The target is a bacterial PIN domain protein.

Target sequence: MNKNKIEYLVETDILLDHLKNHSNSLSVLEKAMSSGICFTTVINSSELIYSVNSKNEKDILLSLLNALKVLGLHSRYSLYVDEYIGKVLSVRDAIICTVAKLNKLLILTDDTKKFENSGIKVLTSKDL

Starting nanobody, numbered sequentially along the chain: EVQLVESGGGLVQAGGSLRLSCVASGITPLSPAMAWYRQPPGNERDWVATILGKYTDYADSVKGRFTVSRDNAKNTLYLQMNSLEPEDTATYYCWDMSRKIWGQGTLVTVSS

Predicted complex (target, then binder):
């Protein structure tokens, strides 16, 4: 049951960690997927896809996105980004906060300073 | 320097099975993001399957017949291939997303 599970908005840094991790230990993403439901956004997926140069890298990224729930951006989200003026440094981060708030998600990232003034609950690798 | 070595290829009759292995050199941990590809004779290299930790994904042409798995204790990636068809004839390669390296390939020939 979904109502008893943590719902994460997984930031790009956590997704990159999973793709680059060479460790025998579980990645932060793997731990999150075991404990809850993992979402990301079209912004995060676009950042990943835009960063790769080969078909085989893109193949794996598409598999990763299929393992996640990728949220689109509703046009109304722009009406809420002003809540984050002075609280986050970019429109990109204000949109991430808007998605998290309106979908009642916790942001999963190790870049905690990005969202510390946002009012959105942030979880890190150390919390998992 | 990490190297990937595939094995387990060979000649098999249609309907048969093979299990391919991909081993990372030394006592090197497998990356969480690994994939299998295949290159049919005279053709380009095609995606077959991805493994991302516990999550797996497959090309439509192999779903239900092929299974990717890993044994982290042995640092080995596997591709179990069942119900083989002549169209599965190819050189099979493993690929490590993190290290951006390919294995050397293992040939699978499926006779009719």
């Amino acid at each position: 049951m979904n109502k008893n599970k943590i719902e994460y908005l997984v930031e790009t840094d956590i997704l990159l960690d999973h793709l680059k991790n060479h460790s025998n230990s579980l990645s932060v993403l793997e731990k999150a997927m075991s404990s809850g439901i993992c979402f990301t956004t079209v912004i995060n997926s676009s950042e990943l896809i835009y960063s790769v140069n080969s078909k085989n890298e893109k193949d794996i990224l598409l598999s990763l996105l299929n393992a996640l729930k990728v949220l689109g951006l509703h046009s109304r989200y722009s009406l809420y980004v002003d809540e984050y003026i002075g609280k986050v440094l970019s429109v990109r981060d204000a949109i991430i906060c808007t998605v998290a708030k309106l979908n009642k998600l916790l942001i999963l990232t190790d870049d905690t300073k990005k969202f510390e003034n946002s009012g959105i609950k942030v979880l890190t690798s150390k919390d998992l | 320097e990490v190297q990937l070595v595939e094995s387990g290829g060979g000649l098999v009759q249609a309907g048969g099975s093979l299990r391919l292995s991909c081993v990372a050199s030394g006592i090197t941990p497998l990356s969480p993001a690994m994939a299998w590809y295949r290159q049919p004779p005279g053709n380009e290299r095609d995606w077959v399957a991805t493994i991302l930790g516990k999550y797996t994904d497959y090309a439509d042409s192999v779903k239900g017949r092929f299974t990717v798995s890993r044994d982290n204790a042995k640092n080995t990636l596997y591709l179990q291939m069942n119900s083989l068809e002549p169209e599965d004839t190819a050189t099979y390669y493993c690929w490590d997303m993190s290290r951006k390296i390919w294995g050397q390939g293992t040939l699978v020939t499926v006779s009719s």

None of these binders has been made or tested, and all structures and binding effects are predictions.

Q: What does P32L+G53F do to the starting design, the first reference?

A: The pair is predicted to be strongly deleterious. In the reference, Pro32 of CDR1 rests against target His18 and Asn21, while Gly53 of CDR2 grazes target His18 and Glu30. The variant has no reliable binding pose. Larger hydrophobic side chains may crowd this polar patch, but neither substitution can be blamed individually.

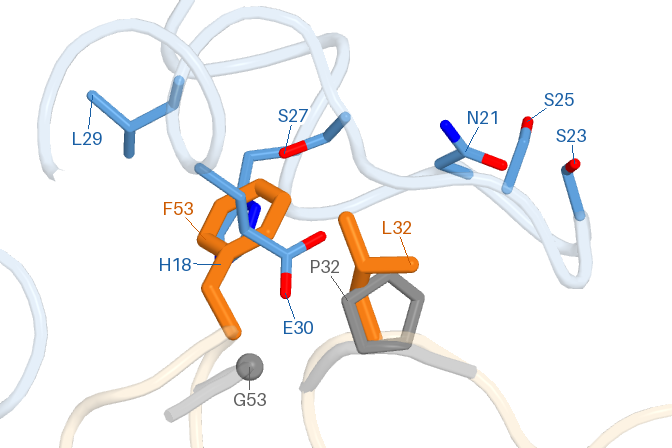
P32L+G53F overlaid on the reference pose near target His18, Asn21 and Glu30, with old side chains gray, new ones orange and target residues blue. The close-ups each come from a single predicted structure, whose polar contacts are dashed; the text counts only contacts that most of the models share.

Q: How does S98D, in CDR3, fare?

A: It is expected to reduce affinity. Like the serine, Asp98 lies against target Lys20, and it adds contact with target Asn21, including a hydrogen bond to its backbone. However, binder Pro29 loses target Asn24 and binder Arg99 loses target His22, which may outweigh the local gain.

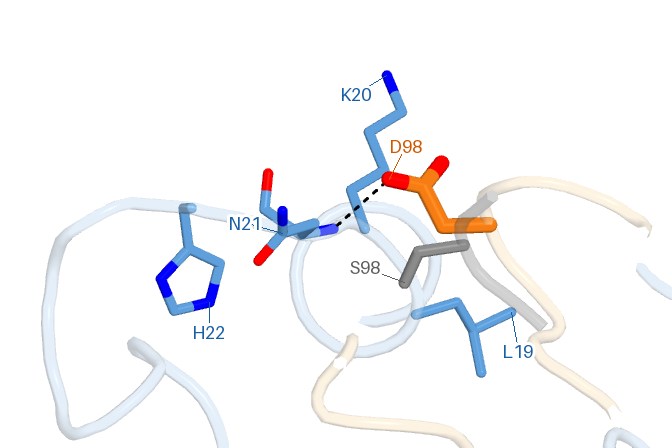
S98D beside target Lys20, Asn21 and His22.

Q: What comes of L30V, in CDR1?

A: This step is predicted to be beneficial, and it becomes the reference. Leu30 only brushes target Ser23, and Val30 has no consistent target contact, so contacts do not explain the gain. The shorter, branched side chain might influence the loop's shape.

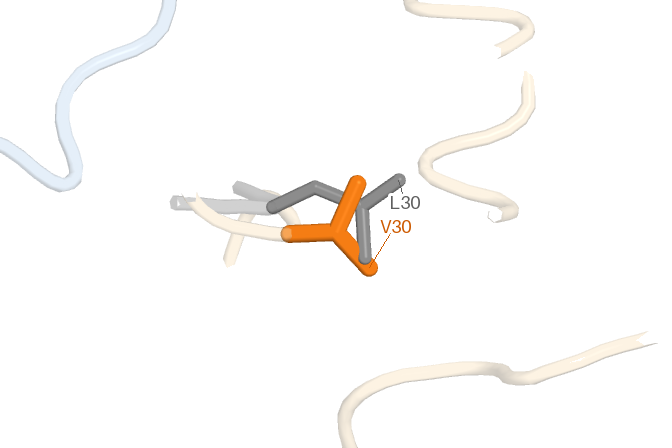
L30V, with no target residue near enough to be drawn.

Q: What happens with P32K+S98D?

A: Together they are expected to enhance affinity, and both are carried forward. Pro32 touches only target Asn21 in the reference. Lys32 pairs backbone to backbone with that residue, hydrogen-bonds to the backbone of target Ser23 and Ser25, and forms a salt bridge with target Glu30. A long, positive side chain suits this cluster of backbone oxygens beside an acid. Asp98 keeps the serine's contacts with target Lys20 and His22 but loses a backbone bond to target Leu19. Since S98D alone was unfavorable earlier, the lysine is the likelier source of the gain.

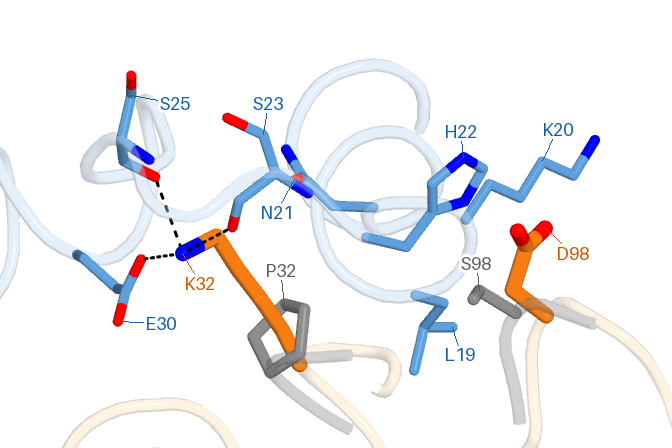
P32K+S98D among target Lys20, Asn21, His22, Ser23, Ser25 and Glu30.

Q: Where does L52R+D98E lead?

A: A large drop in affinity is expected. In the reference, Leu52 of CDR2 sits against target His18, Ser63 and Leu64, and Asp98 hydrogen-bonds to target His22. The variant cannot be placed with confidence. A charge in the leucine's partly hydrophobic site seems more disruptive than a longer acid, though this step cannot separate them.

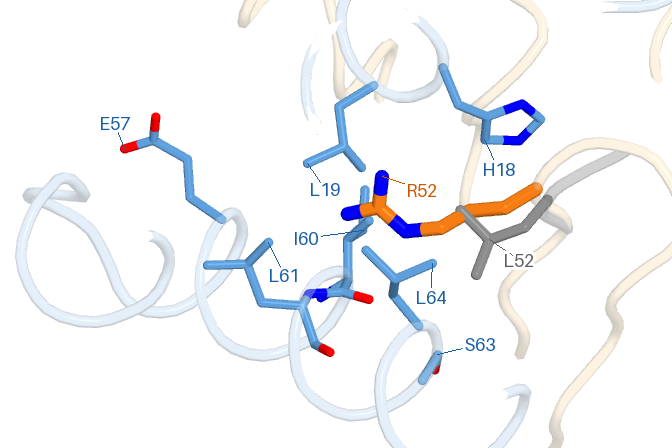
L52R overlaid on the reference pose near target His18, Ser63 and Leu64.

Q: What is the effect of Y55L+M97F?

A: The combination is predicted to be beneficial and becomes the reference. In CDR2, Leu55 keeps the tyrosine's contact with target Ala67 and trades target Asn66 for Met33, a good hydrophobic match. In CDR3, Met97 touches target Glu57 and Ile60, whereas the Phe97 ring also reaches target Leu19 and Leu61. Binder Ser31 and Leu52 gain hydrogen bonds to target His22 and His18, respectively. Better nonpolar packing plausibly helps, but the credit cannot be divided.

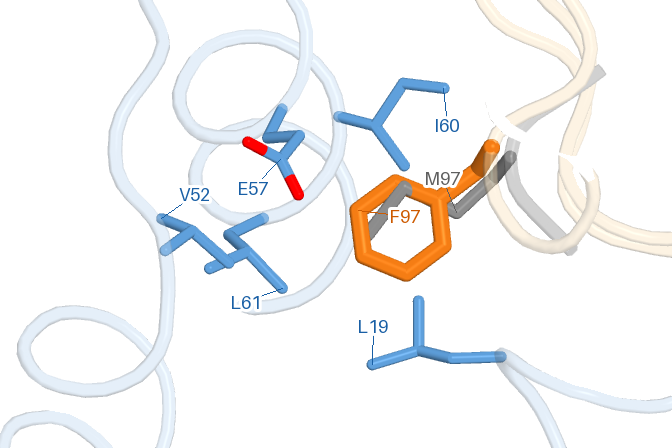
M97F beside target Leu19, Glu57, Ile60 and Leu61.

Q: How about K32P+F97Y?

A: Affinity is expected to fall. Proline has neither a charge nor a backbone NH, and Pro32 merely leans on target Lys20 and Asn21, without the lysine's hydrogen bonds or salt bridge. Tyr97 retains most of the phenylalanine's contacts but loses target Leu61. The missing lysine network is the more obvious explanation.

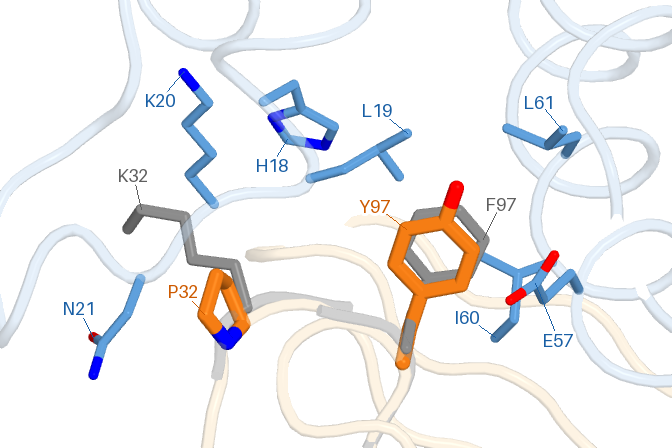
K32P+F97Y near target Leu19, Lys20, Asn21, Ile60 and Leu61.

Q: What does A33M do in CDR1?

A: It is predicted to be highly deleterious. Ala33 touches target Leu19, and the methionine extends to target His18 and Ile60 as well. Meanwhile, binder Leu52 loses its packing and hydrogen bond with target His18, and binder Leu55 leaves target Ala67. The extra bulk appears to displace CDR2.

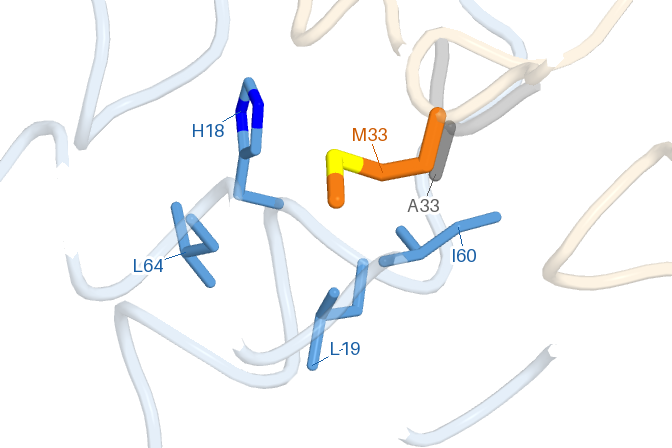
A33M beside target His18, Leu19 and Ile60.

Q: And P29Q, also in CDR1?

A: The predicted effect is neutral, so the reference stands. Pro29 hardly reaches target His22, while Gln29 contacts both His22 and Asn24 and hydrogen-bonds to the latter. A bond on this probably exposed loop may do little more than replace one to water.

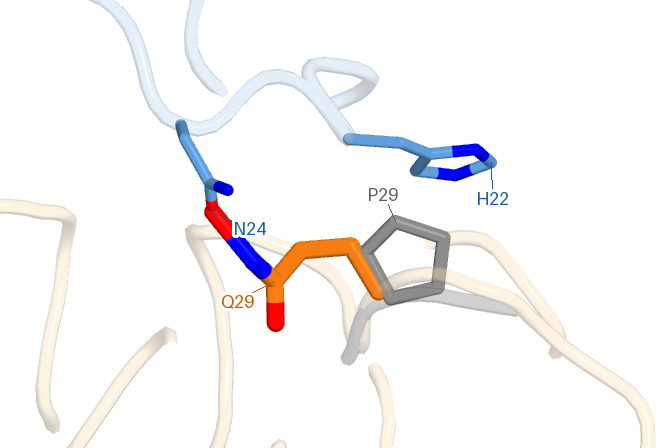
P29Q next to target His22 and Asn24.

Q: What follows from K54H+W95N?

A: Affinity is expected to stay about the same, and the pair is not kept. In CDR2, His54 gives up the lysine's contact with target Leu26 but keeps the backbone bond to target Glu30 and adds another hydrogen bond there. In CDR3, Trp95 covers target Asn56, Glu57 and Ile60, whereas Asn95 only skims Ile60. Either the large ring is dispensable or the histidine offsets its loss.

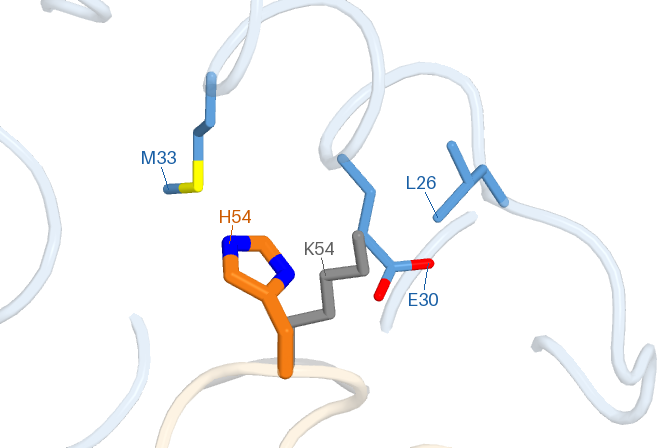
K54H near target Leu26, Glu30 and Met33.

Q: How does the design respond to S31I+D57Y?

A: The pair is expected to reduce affinity sharply. Ile31 in CDR1 cannot make the serine's hydrogen bond to target His22. In CDR2, Tyr57 replaces the aspartate's bond to target Ser63 with bonds to the backbone of target Asn66 and Ala67. Binder Lys32 also loses its bonds to target Asn21 and Ser25, so the cost may come partly from unsettling that network.

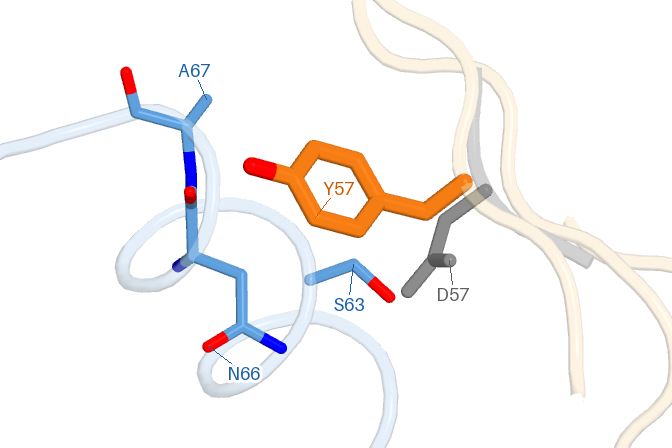
D57Y beside target Ser63, Asn66 and Ala67.

Q: What does F97Y do alone?

A: It is predicted to be neutral, and Phe97 stays. Both rings contact target Leu19, Glu57, Ile60 and Leu61, so the hydroxyl seems tolerated without adding anything. This points to K32P as the cause of the decline with K32P+F97Y.

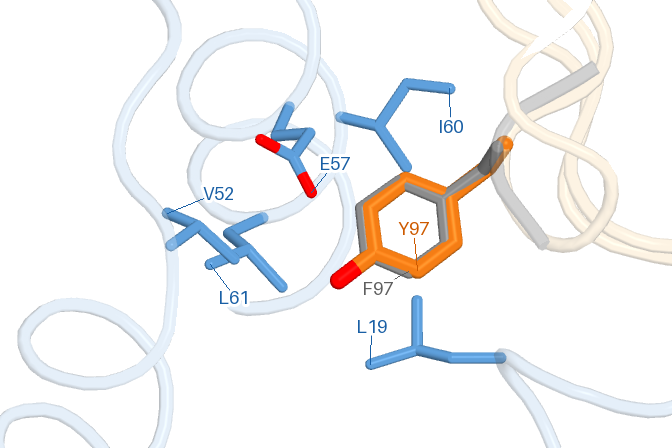
F97Y among target Leu19, Glu57, Ile60 and Leu61.

Q: What is the result of M34Y+D57L?

A: This step is predicted to be severely deleterious. Met34 of CDR1 scarcely touches target Ile60 in the reference, and Asp57 hydrogen-bonds to target Ser63. No dependable pose emerges for the variant. Leucine cannot make that bond, and position 34 typically faces a nanobody's core, where tyrosine may not fit. Either could be responsible.

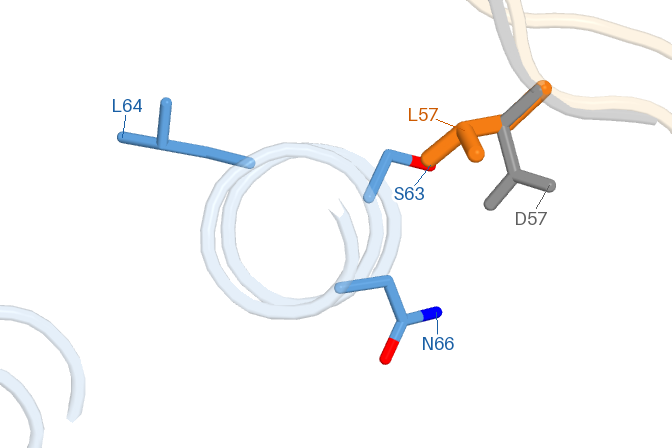
D57L overlaid on the reference pose near target Ser63, Leu64 and Asn66.

Q: What about T50Y+W95H?

A: Expected affinity falls steeply. In the reference, Thr50 of CDR2 fits against target Ile60 and hydrogen-bonds to target Ser63, while Trp95 meets the same helix. The variant's placement is uncertain. Since position 95 accepted asparagine alongside K54H, crowding by Tyr50 is the likelier cause, though it is not tried alone.

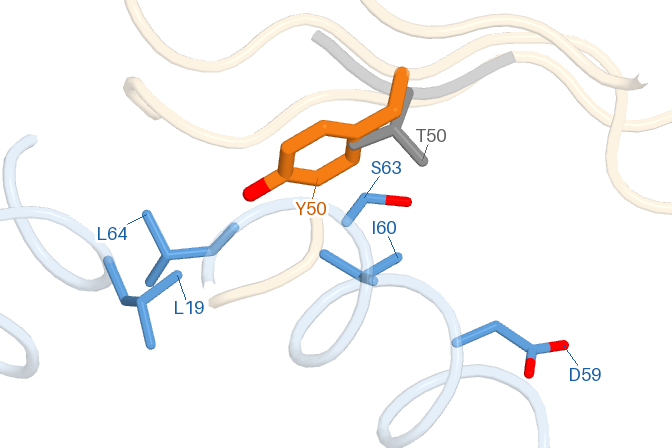
T50Y overlaid on the reference pose near target Asp59, Ile60 and Ser63.

Q: How does S31R+L52S turn out?

A: The two are predicted to be very deleterious. Arg31 loses the serine's bond to target His22 and only grazes target Asn21 and Ser23. Ser52 adds a hydrogen bond to target His18 but falls short of target Ser63 and Leu64, which the leucine reaches. The new polar contact apparently cannot make up for these losses.

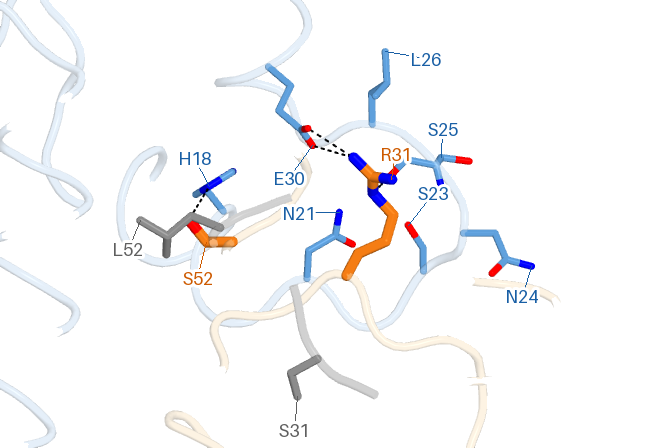
S31R+L52S near target His18, Asn21 and Ser23.

Q: What does A35P+G53R bring?

A: It is expected to reduce affinity greatly. Pro35 in CDR1 keeps the alanine's contact with target Ile60. Unlike the glycine, Arg53 bonds to the backbone of target His18, Asn21, Ser23 and Ser25 and forms a salt bridge with target Glu30. This is largely the site used by binder Lys32, which loses its hold on target Asn21. The two positive side chains may compete, and proline may also distort its strand.

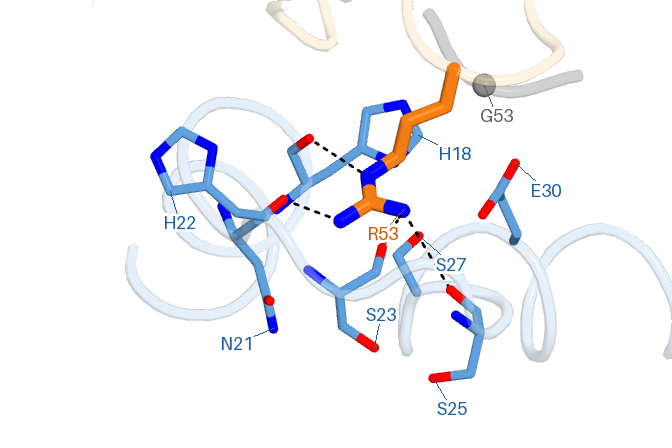
G53R among target His18, Asn21, Ser23, Ser25 and Glu30.

Q: What does L52R do alone?

A: The substitution is predicted to be strongly deleterious. Leu52 packs against target His18, Ser63 and Leu64, whereas the arginine variant has no trustworthy pose. L52R is therefore enough to account for the result of L52R+D98E. Together with the serine variant, this suggests that the site prefers a medium-sized hydrophobic side chain.

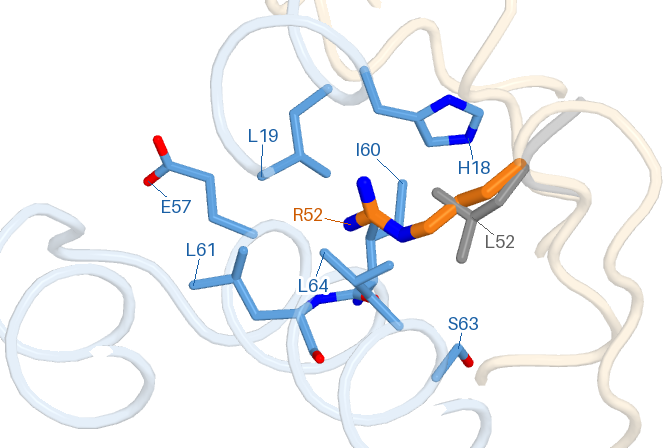
L52R overlaid on the reference pose near target His18, Leu19, Ser63 and Leu64.

The best design carries L30V+P32K+Y55L+M97F+S98D. It has a confidently modelled interface and is expected to bind far better than the start.

Final sequence: EVQLVESGGGLVQAGGSLRLSCVASGITPVSKAMAWYRQPPGNERDWVATILGKLTDYADSVKGRFTVSRDNAKNTLYLQMNSLEPEDTATYYCWDFDRKIWGQGTLVTVSS

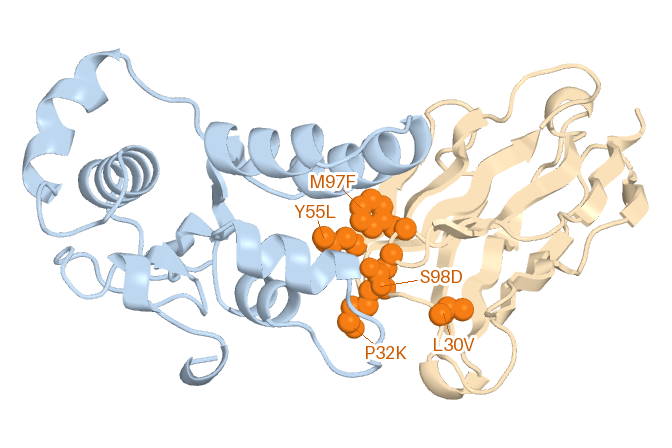
The final complex, with the target pale blue, the binder pale orange and side chains that differ from the start as orange spheres.

Q: What does this target want from a binder?

A: The predictions favor a polar grip on the target loop around Asn21, combined with nonpolar packing on the nearby helices. On the binder, Lys32 supplies that grip and reaches target Glu30, supported by Ser31 and Asp98 at target His22. Position 97 suits an aromatic ring against target Leu19, Ile60 and Leu61. Leucine suits position 52, against target Leu64, and position 55, against target Met33 and Ala67. Short polar side chains at binder positions 50 and 57 hydrogen-bond to target Ser63. Binder Tyr37, Trp47, Lys100 and Trp102 engage target Asn56, Glu57 and Asp59, but are never varied.

The predictions disfavor bulk at binder position 33, arginine at 52 and proline at 32. On evidence from paired substitutions only, they also favor keeping positions 31, 50 and 53 small and retaining Asp57. Added contacts are a poor guide when they displace existing ones.